Replacements in an antibody Fv against a putative tRNA methyltransferase

The target was a putative tRNA (cytidine(34)-2'-O)-methyltransferase from Gemmatimonadota.

Target sequence: MSLTVVVIEPQIPPNTGNIARLCAATDTSLQLVEPLGFSLDDDQLQRAGLDYWNEVDLWVHPSWREFRDAVSRDRCLYFSAHGGQSYLLAPFSSNSVLVFGNETMGLPERIREKHPERVYRIPMRPAVRSLNLATAVGIVLYEALRRVGAELEDGTPPTDAPTERPRRPRRGRVDHSTQHSGGGEGQSES

Starting Fv, numbered sequentially along each chain: VH: QVQLQESGPGLVKPSETLSLTCTVSGGSINSRVFGWGWIRQPPGKGLEWIGSIMFRGITSYNPSLKSRVTISVDTSKNQFSLKMNSMTAADTAVYYCARSRLYPSRDNNHRVPGKVEYWGQGTLVTVSS VL: QSALTQPPSVSGAPGQRVAISCTGSSANIGGGYVVHWYQQLPRTAPKLLIYGNSYRPSGVPDRFSGSQSGTSASLVITGLQPEDEADYFCQSWDSSTESVVFGTGTKVTVL

The predicted pose of the binder on its target:
Amino acid sequence: MSLTVVVIEPQIPPNTGNIARLCAATDTSLQLVEPLGFSLDDDQLQRAGLDYWNEVDLWVHPSWREFRDAVSRDRCLYFSAHGGQSYLLAPFSSNSVLVFGNETMGLPERIREKHPERVYRIPMRPAVRSLNLATAVGIVLYEALRRVGAELEDGTPPTDAPTERPRRPRRGRVDHSTQHSGGGEGQSES
Amino acid sequence: QVQLQESGPGLVKPSETLSLTCTVSGGSINSRVFGWGWIRQPPGKGLEWIGSIMFRGITSYNPSLKSRVTISVDTSKNQFSLKMNSMTAADTAVYYCARSRLYPSRDNNHRVPGKVEYWGQGTLVTVSS
Amino acid sequence: QSALTQPPSVSGAPGQRVAISCTGSSANIGGGYVVHWYQQLPRTAPKLLIYGNSYRPSGVPDRFSGSQSGTSASLVITGLQPEDEADYFCQSWDSSTESVVFGTGTKVTVL
Repeated sequence: MSLTVVVIEPQIPPNTGNIARLCAATDTSLQLVEPLGFSLDDDQLQRAGLDYWNEVDLWVHPSWREFRDAVSRDRCLYFSAHGGQSYLLAPFSSNSVLVFGNETMGLPERIREKHPERVYRIPMRPAVRSLNLATAVGIVLYEALRRVGAELEDGTPPTDAPTERPRRPRRGRVDHSTQHSGGGEGQSES
Repeated sequence: QVQLQESGPGLVKPSETLSLTCTVSGGSINSRVFGWGWIRQPPGKGLEWIGSIMFRGITSYNPSLKSRVTISVDTSKNQFSLKMNSMTAADTAVYYCARSRLYPSRDNNHRVPGKVEYWGQGTLVTVSS
Repeated sequence: QSALTQPPSVSGAPGQRVAISCTGSSANIGGGYVVHWYQQLPRTAPKLLIYGNSYRPSGVPDRFSGSQSGTSASLVITGLQPEDEADYFCQSWDSSTESVVFGTGTKVTVL
């Protein structure tokens, strides 16, 4: 079993690209819920994802309703700045589904109201409104991995070729799609 | 920026095999989230899905055409192709290649073609002796 | 295999509202499968107009709207313009045949 990250109606291409990279690196499934605020062919998305798009187990749902009907609700944990409990108290399991809202609307109000006991937050000082979406995903995902005792195969550190990083092939125009976008619901406030 | 272009013969004799190729530019054909499909439209009539090919060569075909249709992919050329056997006059149509977004099936066991995001310009195939 | 049923034609004067129905079954629209809509101008390829029942891709005017209820979907064009004269097709997935299904098509005429 593996963890799943869900992003509802993501709006900012670099964030989704960085989340895809994170999921590829941790053998985590990534699911997006349409409408997206961008095309999957977007140049900023491709740059952020580099070659990782083909490495991630990526799924796209045509609506929140279709996602909800496809995924067991008891596996879902929701993350929002409005969560009543710290994410450190979330009951992570090896098959947990970690659900995040988007950059502009956060987690949809209907979800926060329907499942308030399953909405968690990353604690922050009151002066800070929210974290970047990809940052919030990274914090929650690695806590979930730590909690479930995940053992990732760790690679050899890159000590011999420090200049290889920026030379990823320009064929970073990997298979991507279209688009977009609409007046979406859901906002990550984490 | 993704573009699809059909190529192949415009005239096919009855009982022969139609062979069409779609060349994809501005994006890679290798994808977990897109399906590559063929849709046809007889003159003055509606749209009919023929079939789609997805990652790892998984195919899905219109049941009424399945016995005579094969869709394949050549990743080295960034192309996918249609072969349709035993052509008849009823197969005269404009043939479109298409890129669809893949969505999970209701049972979450496989992916199915959904919205068609890009269409080729279409190529007319006439079946005539 | 079944098609989704659409009226063969609808018409309206410039500025008017027209609606196009798309009727399916429990195996497709009624089973919760979303509806997509395509506009096909004369002698051109279809173009995605509405997806996921009600969402507009970038570049599609907000006078086009979609909805779904029960086994049916509807495309509404408000403020009808001469350039809206085209054929319109709905699309869904049919679980009983495991196939993509299109509607029978509707010609919109602007008077």

All structures and changes in binding described here were computational predictions, not laboratory measurements.

Step 1. VL G52Y, in CDR-L2, was predicted to be severely damaging. VL Gly52 had only grazed target Pro62, and with tyrosine there the complex could not be placed with confidence. The large ring may have had too little room.

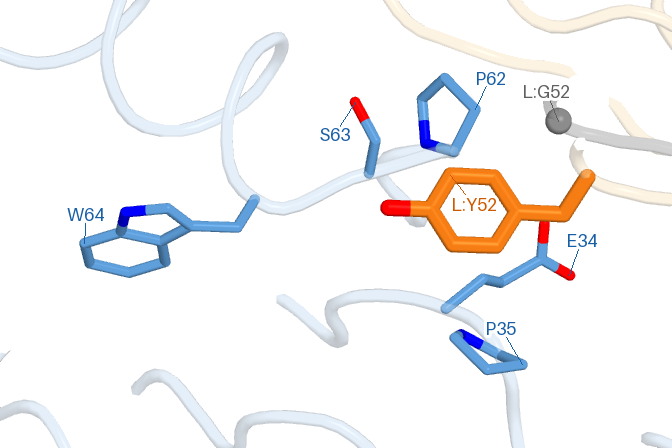
VL G52Y near target Glu34, Pro35 and Pro62, with the old side chain gray, the new one orange and target residues blue. These views use one predicted model apiece and draw its polar contacts as dashes; the text follows the consensus of the predictions, so the two can differ.

Step 2. VL P57R, also in CDR-L2, ranked far worse than the starting design. Neither residue made a stable contact with the target, yet the Fv shifted position. The contacts did not explain the loss, though proline may have helped hold the local backbone in shape.

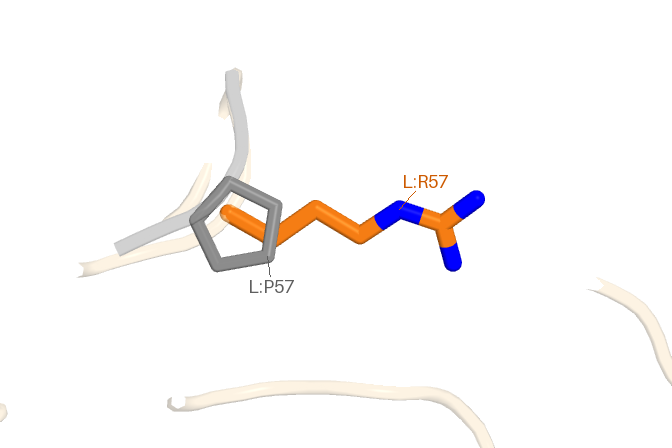
VL P57R, with no target residue close enough to draw.

Step 3. VH Y103F, in CDR-H3, was computed to be highly unfavorable. VH Tyr103 had hydrogen-bonded to target Glu34 while packing against Glu34, Val60, His61 and Pro62. Phenylalanine kept the ring but gave no reliable binding mode, suggesting that the hydroxyl's bond to the glutamate anchored this loop.

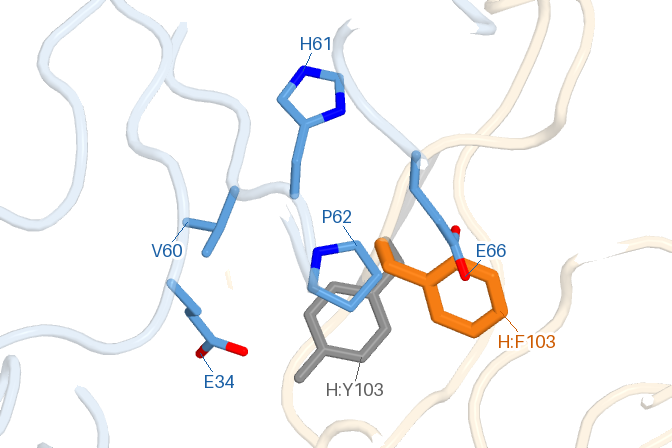
VH Y103F beside target Glu34, Val60, His61 and Pro62.

Step 4. VH H110G, in CDR-H3, ranked better and became the current lead. Both histidine and glycine only brushed target Trp59, but the Fv settled differently. VH Phe34 moved its packing from target Leu40 to Asp41, and VH Glu117 no longer sat close to the like-charged target Glu34. Glycine's flexibility may have allowed a fit with less repulsion.

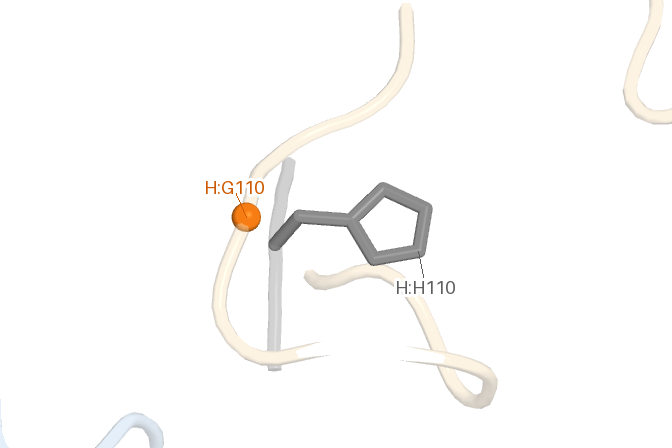
VH H110G, with no target residue within drawing range.

Step 5. VH N108D, in CDR-H3, was predicted to be tolerated, with no gain over the current lead, and was not kept. Neither side chain engaged the target consistently. VH Phe34 lost its packing against target Asp41 at no evident cost.

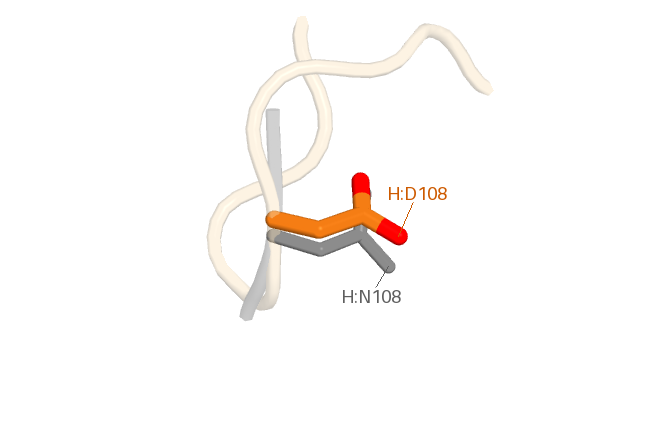
VH N108D, shown without target residues because none lay close.

Step 6. VH N108V ranked far worse. Valine made no lasting target contact either, but the binding orientation changed. Since aspartate had been accepted, the loop may have needed a small polar residue: asparagine and aspartate both suit turns that a β-branched, hydrophobic valine fits poorly.

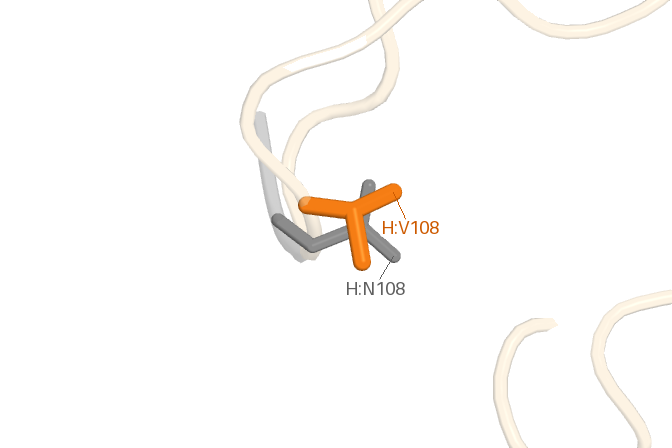
VH N108V, with no target residue near enough to show.

Step 7. VH F55Y, in CDR-H2, was computed to be neutral and was set aside. Neither ring had a persistent partner on the target, so the added hydroxyl apparently had little to contribute.

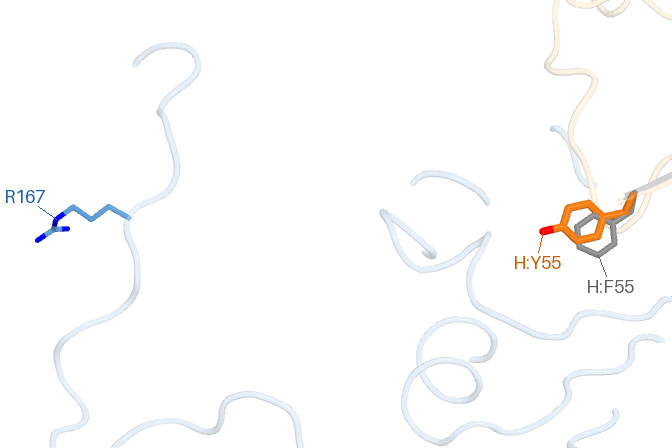
VH F55Y, with target Arg167 in view.

Step 8. VL Y55F, in CDR-L2, ranked about level with the current lead, which stayed in place. Despite a shift of the Fv, phenylalanine lay against target Pro35 as tyrosine had. Aromatic faces pack well on proline, and this hydroxyl, unlike that of VH Tyr103, seemed dispensable.

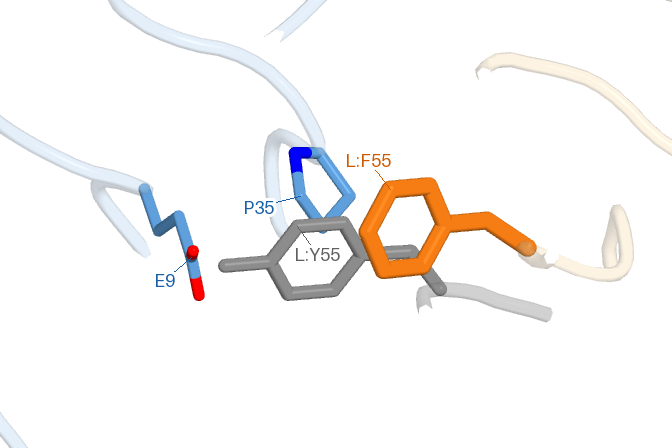
VL Y55F near target Glu9 and Pro35.

Step 9. VH S105V, in CDR-H3, was predicted to be very damaging. Neither residue held a contact with the target, but the Fv moved, VH Arg106 lost a salt bridge to target Glu66, and VH Phe34 left target Asp41. The branched side chain may have distorted the loop and displaced the neighboring arginine.

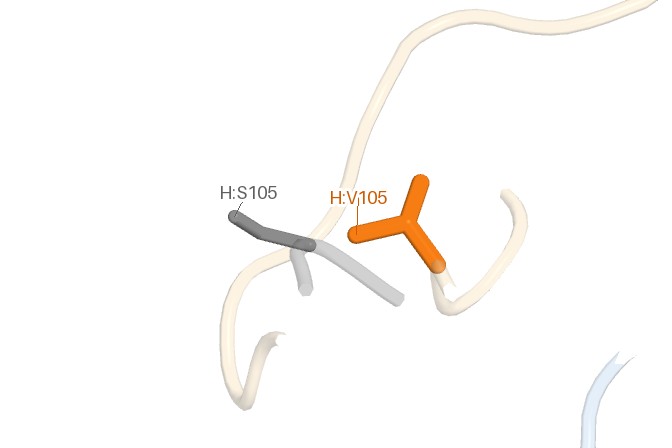
VH S105V, with no target residue close enough to appear.

Step 10. VL Y55K ranked far worse than the current lead. Where VL Tyr55 had rested on target Pro35, lysine left the model without a dependable arrangement of the complex. Together with step 8, this suggested that the position needed a ring face, which a flexible, charged chain could not supply.

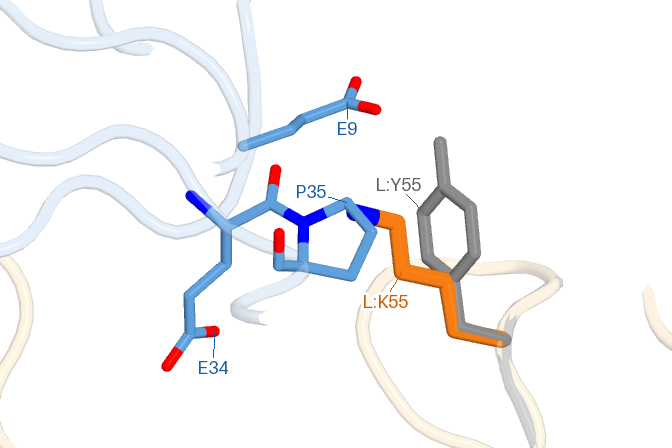
VL Y55K beside target Glu9, Glu34 and Pro35.

Step 11. VL G52D was computed to be strongly unfavorable. Glycine's slight contact with target Pro62 gave way to an uncertain placement of the whole Fv. Aspartate might have been repelled by nearby target Glu34, but tyrosine had also fared badly, so limited space or a backbone shape requiring glycine was the simpler inference.

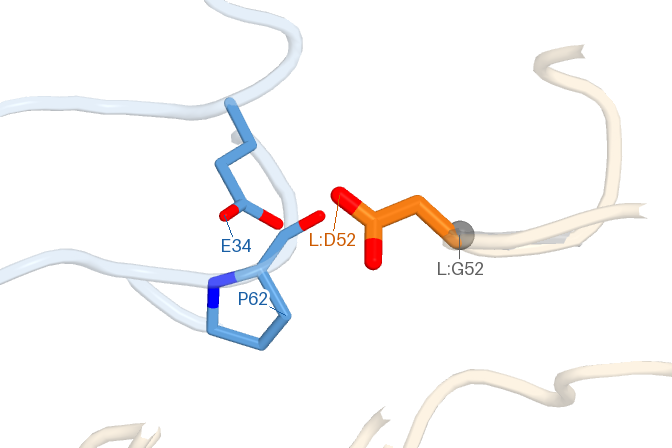
VL G52D near target Glu34 and Pro62.

Step 12. VH F34K, in CDR-H1, was predicted to be severely damaging. VH Phe34 had packed on target Asp41, and although lysine could in principle pair with that acid, no convincing complex emerged. The ring's bulk probably mattered more, either against the target or in supporting the Fv's own loops.

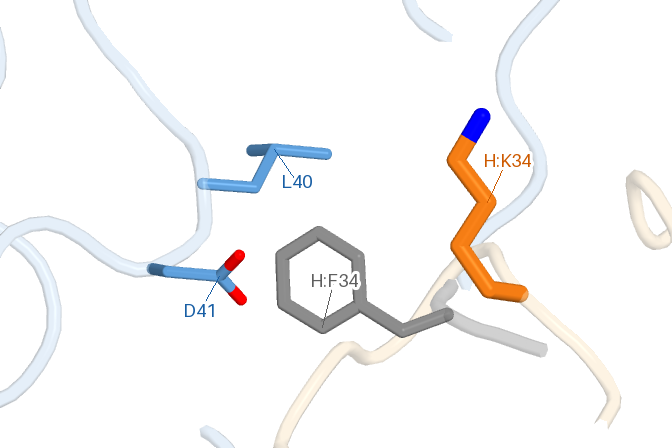
VH F34K next to target Leu40 and Asp41.

Step 13. VH P104A, in CDR-H3, was predicted to be advantageous and joined H110G in the current lead. Proline had packed on target Trp59 and His61. In a shifted complex, alanine kept the Trp59 contact, gave up His61 and formed a backbone-to-backbone hydrogen bond with target Val60, while VH Arg106 gained packing on target Glu66. Alanine has the amide hydrogen that proline lacks, which plausibly let the loop pair with the target's strand.

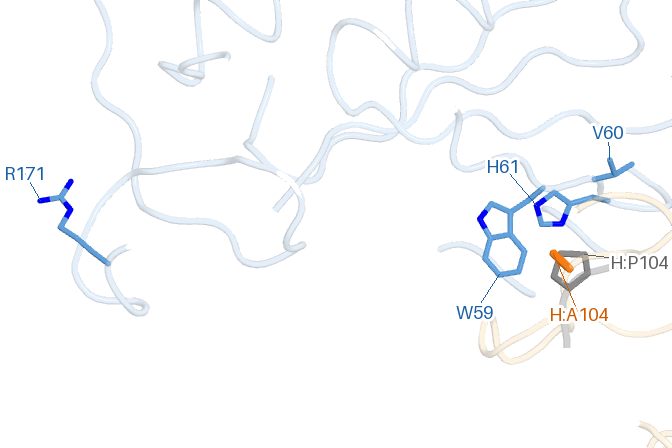
VH P104A alongside target Trp59, Val60 and His61.

Step 14. VH Y118F, in CDR-H3, ranked about the same as the current lead and was not carried forward. The Fv moved, but both rings made only glancing contact with target Asp41, so the hydroxyl appeared to matter little.

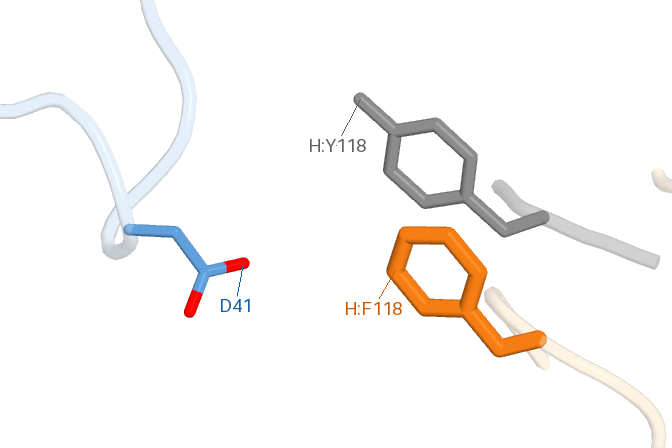
VH Y118F near target Asp41.

Step 15. VL Y33F, in CDR-L1, was predicted to be tolerated but brought no benefit, leaving the current lead unchanged. Either ring just reached target Glu66. The Fv shifted and VH Arg106 stopped packing against that glutamate, a loss that seemed inconsequential by itself.

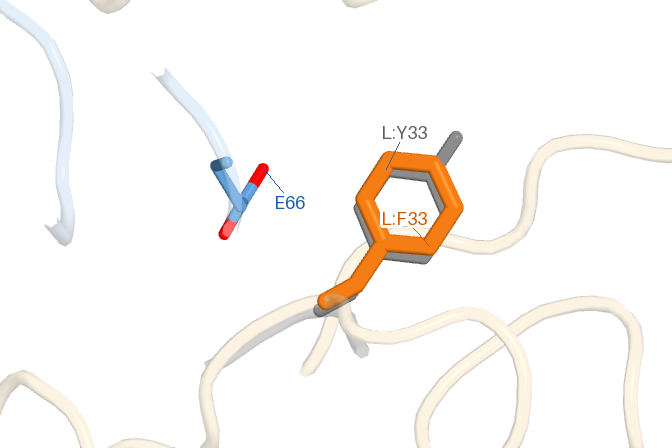
VL Y33F near target Glu66.

Step 16. The framework replacement VL Y51H was computed to be neutral and was not adopted. Histidine preserved tyrosine's packing on target Pro35, and VL Val34 gained packing against target Glu66. A smaller, more polar ring appeared sufficient to cover the proline.

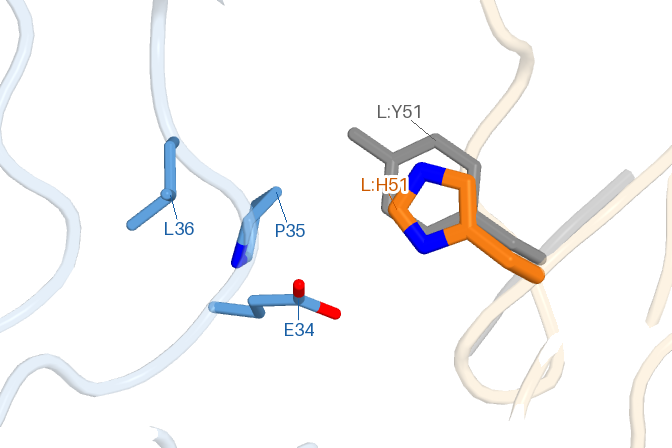
VL Y51H beside target Glu34, Pro35 and Leu36.

Step 17. VL G32Y, in CDR-L1, ranked worse than the current lead. Glycine had only skimmed target Arg65 and Glu66, whereas tyrosine packed on the helix at Glu66, Asp69 and Ala70. However, VH Arg106 lost both its packing and its salt bridge with Glu66. The new ring seemed to have displaced a charge pair worth more than the surface it covered.

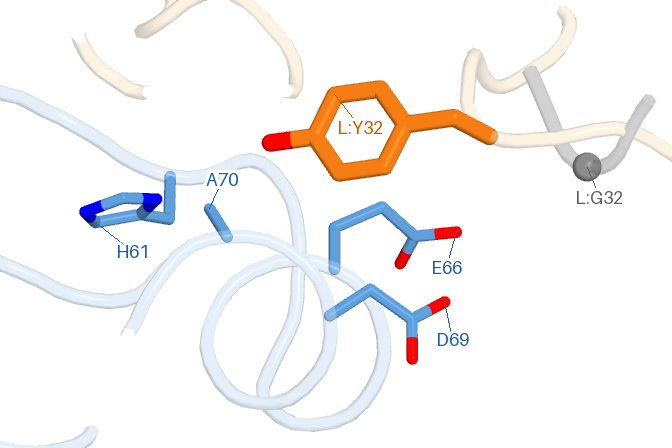
VL G32Y with target Glu66, Asp69 and Ala70.

The best design carried VH H110G and VH P104A. It ranked far better than the starting Fv, and its interface was predicted with confidence.

Final sequence: VH: QVQLQESGPGLVKPSETLSLTCTVSGGSINSRVFGWGWIRQPPGKGLEWIGSIMFRGITSYNPSLKSRVTISVDTSKNQFSLKMNSMTAADTAVYYCARSRLYASRDNNGRVPGKVEYWGQGTLVTVSS VL: QSALTQPPSVSGAPGQRVAISCTGSSANIGGGYVVHWYQQLPRTAPKLLIYGNSYRPSGVPDRFSGSQSGTSASLVITGLQPEDEADYFCQSWDSSTESVVFGTGTKVTVL

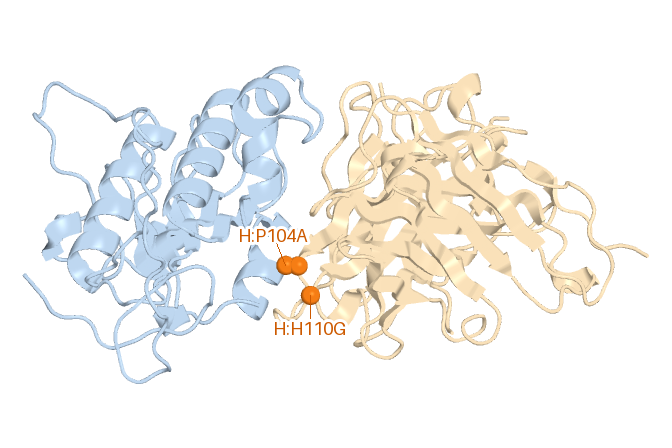
The final complex, with the target pale blue, the Fv pale orange and the side chains that differ from the start as orange spheres.

The predictions favored a binder that followed the target's strand around Leu58 to His61 and met the surrounding acids with positive charge. VH Tyr103 needed its hydroxyl for target Glu34. At VH 104, alanine was preferred to proline and bonded to the backbone of target Val60, while VH Arg111 bonded to the backbone of Leu58 and packed on Trp59. Salt bridges joined VH Arg101 and Lys115 to target Glu34, VH Arg32 to Asp57, VH Arg99 to Asp41, and VH Arg106 to Glu66 and Asp69, although none of these basic residues was itself replaced.

Nonpolar contacts completed the modelled interface. VH Val33 covered target Leu40, Leu58 and Val60, VH Phe34 lay on Leu40 and Asp41, and VL Val34 met Pro62. Target Pro35 suited rings: tyrosine or histidine at VL 51, and tyrosine or phenylalanine at VL 55.

Among residues with little or no direct contact, the predictions favored glycine at VH 110, VL 32 and VL 52, proline at VL 57, and small polar side chains at VH 105 and 108. They argued against valine at those last two positions, lysine in place of the rings at VH 34 and VL 55, and added bulk that cost VH Arg106 its salt bridge to target Glu66.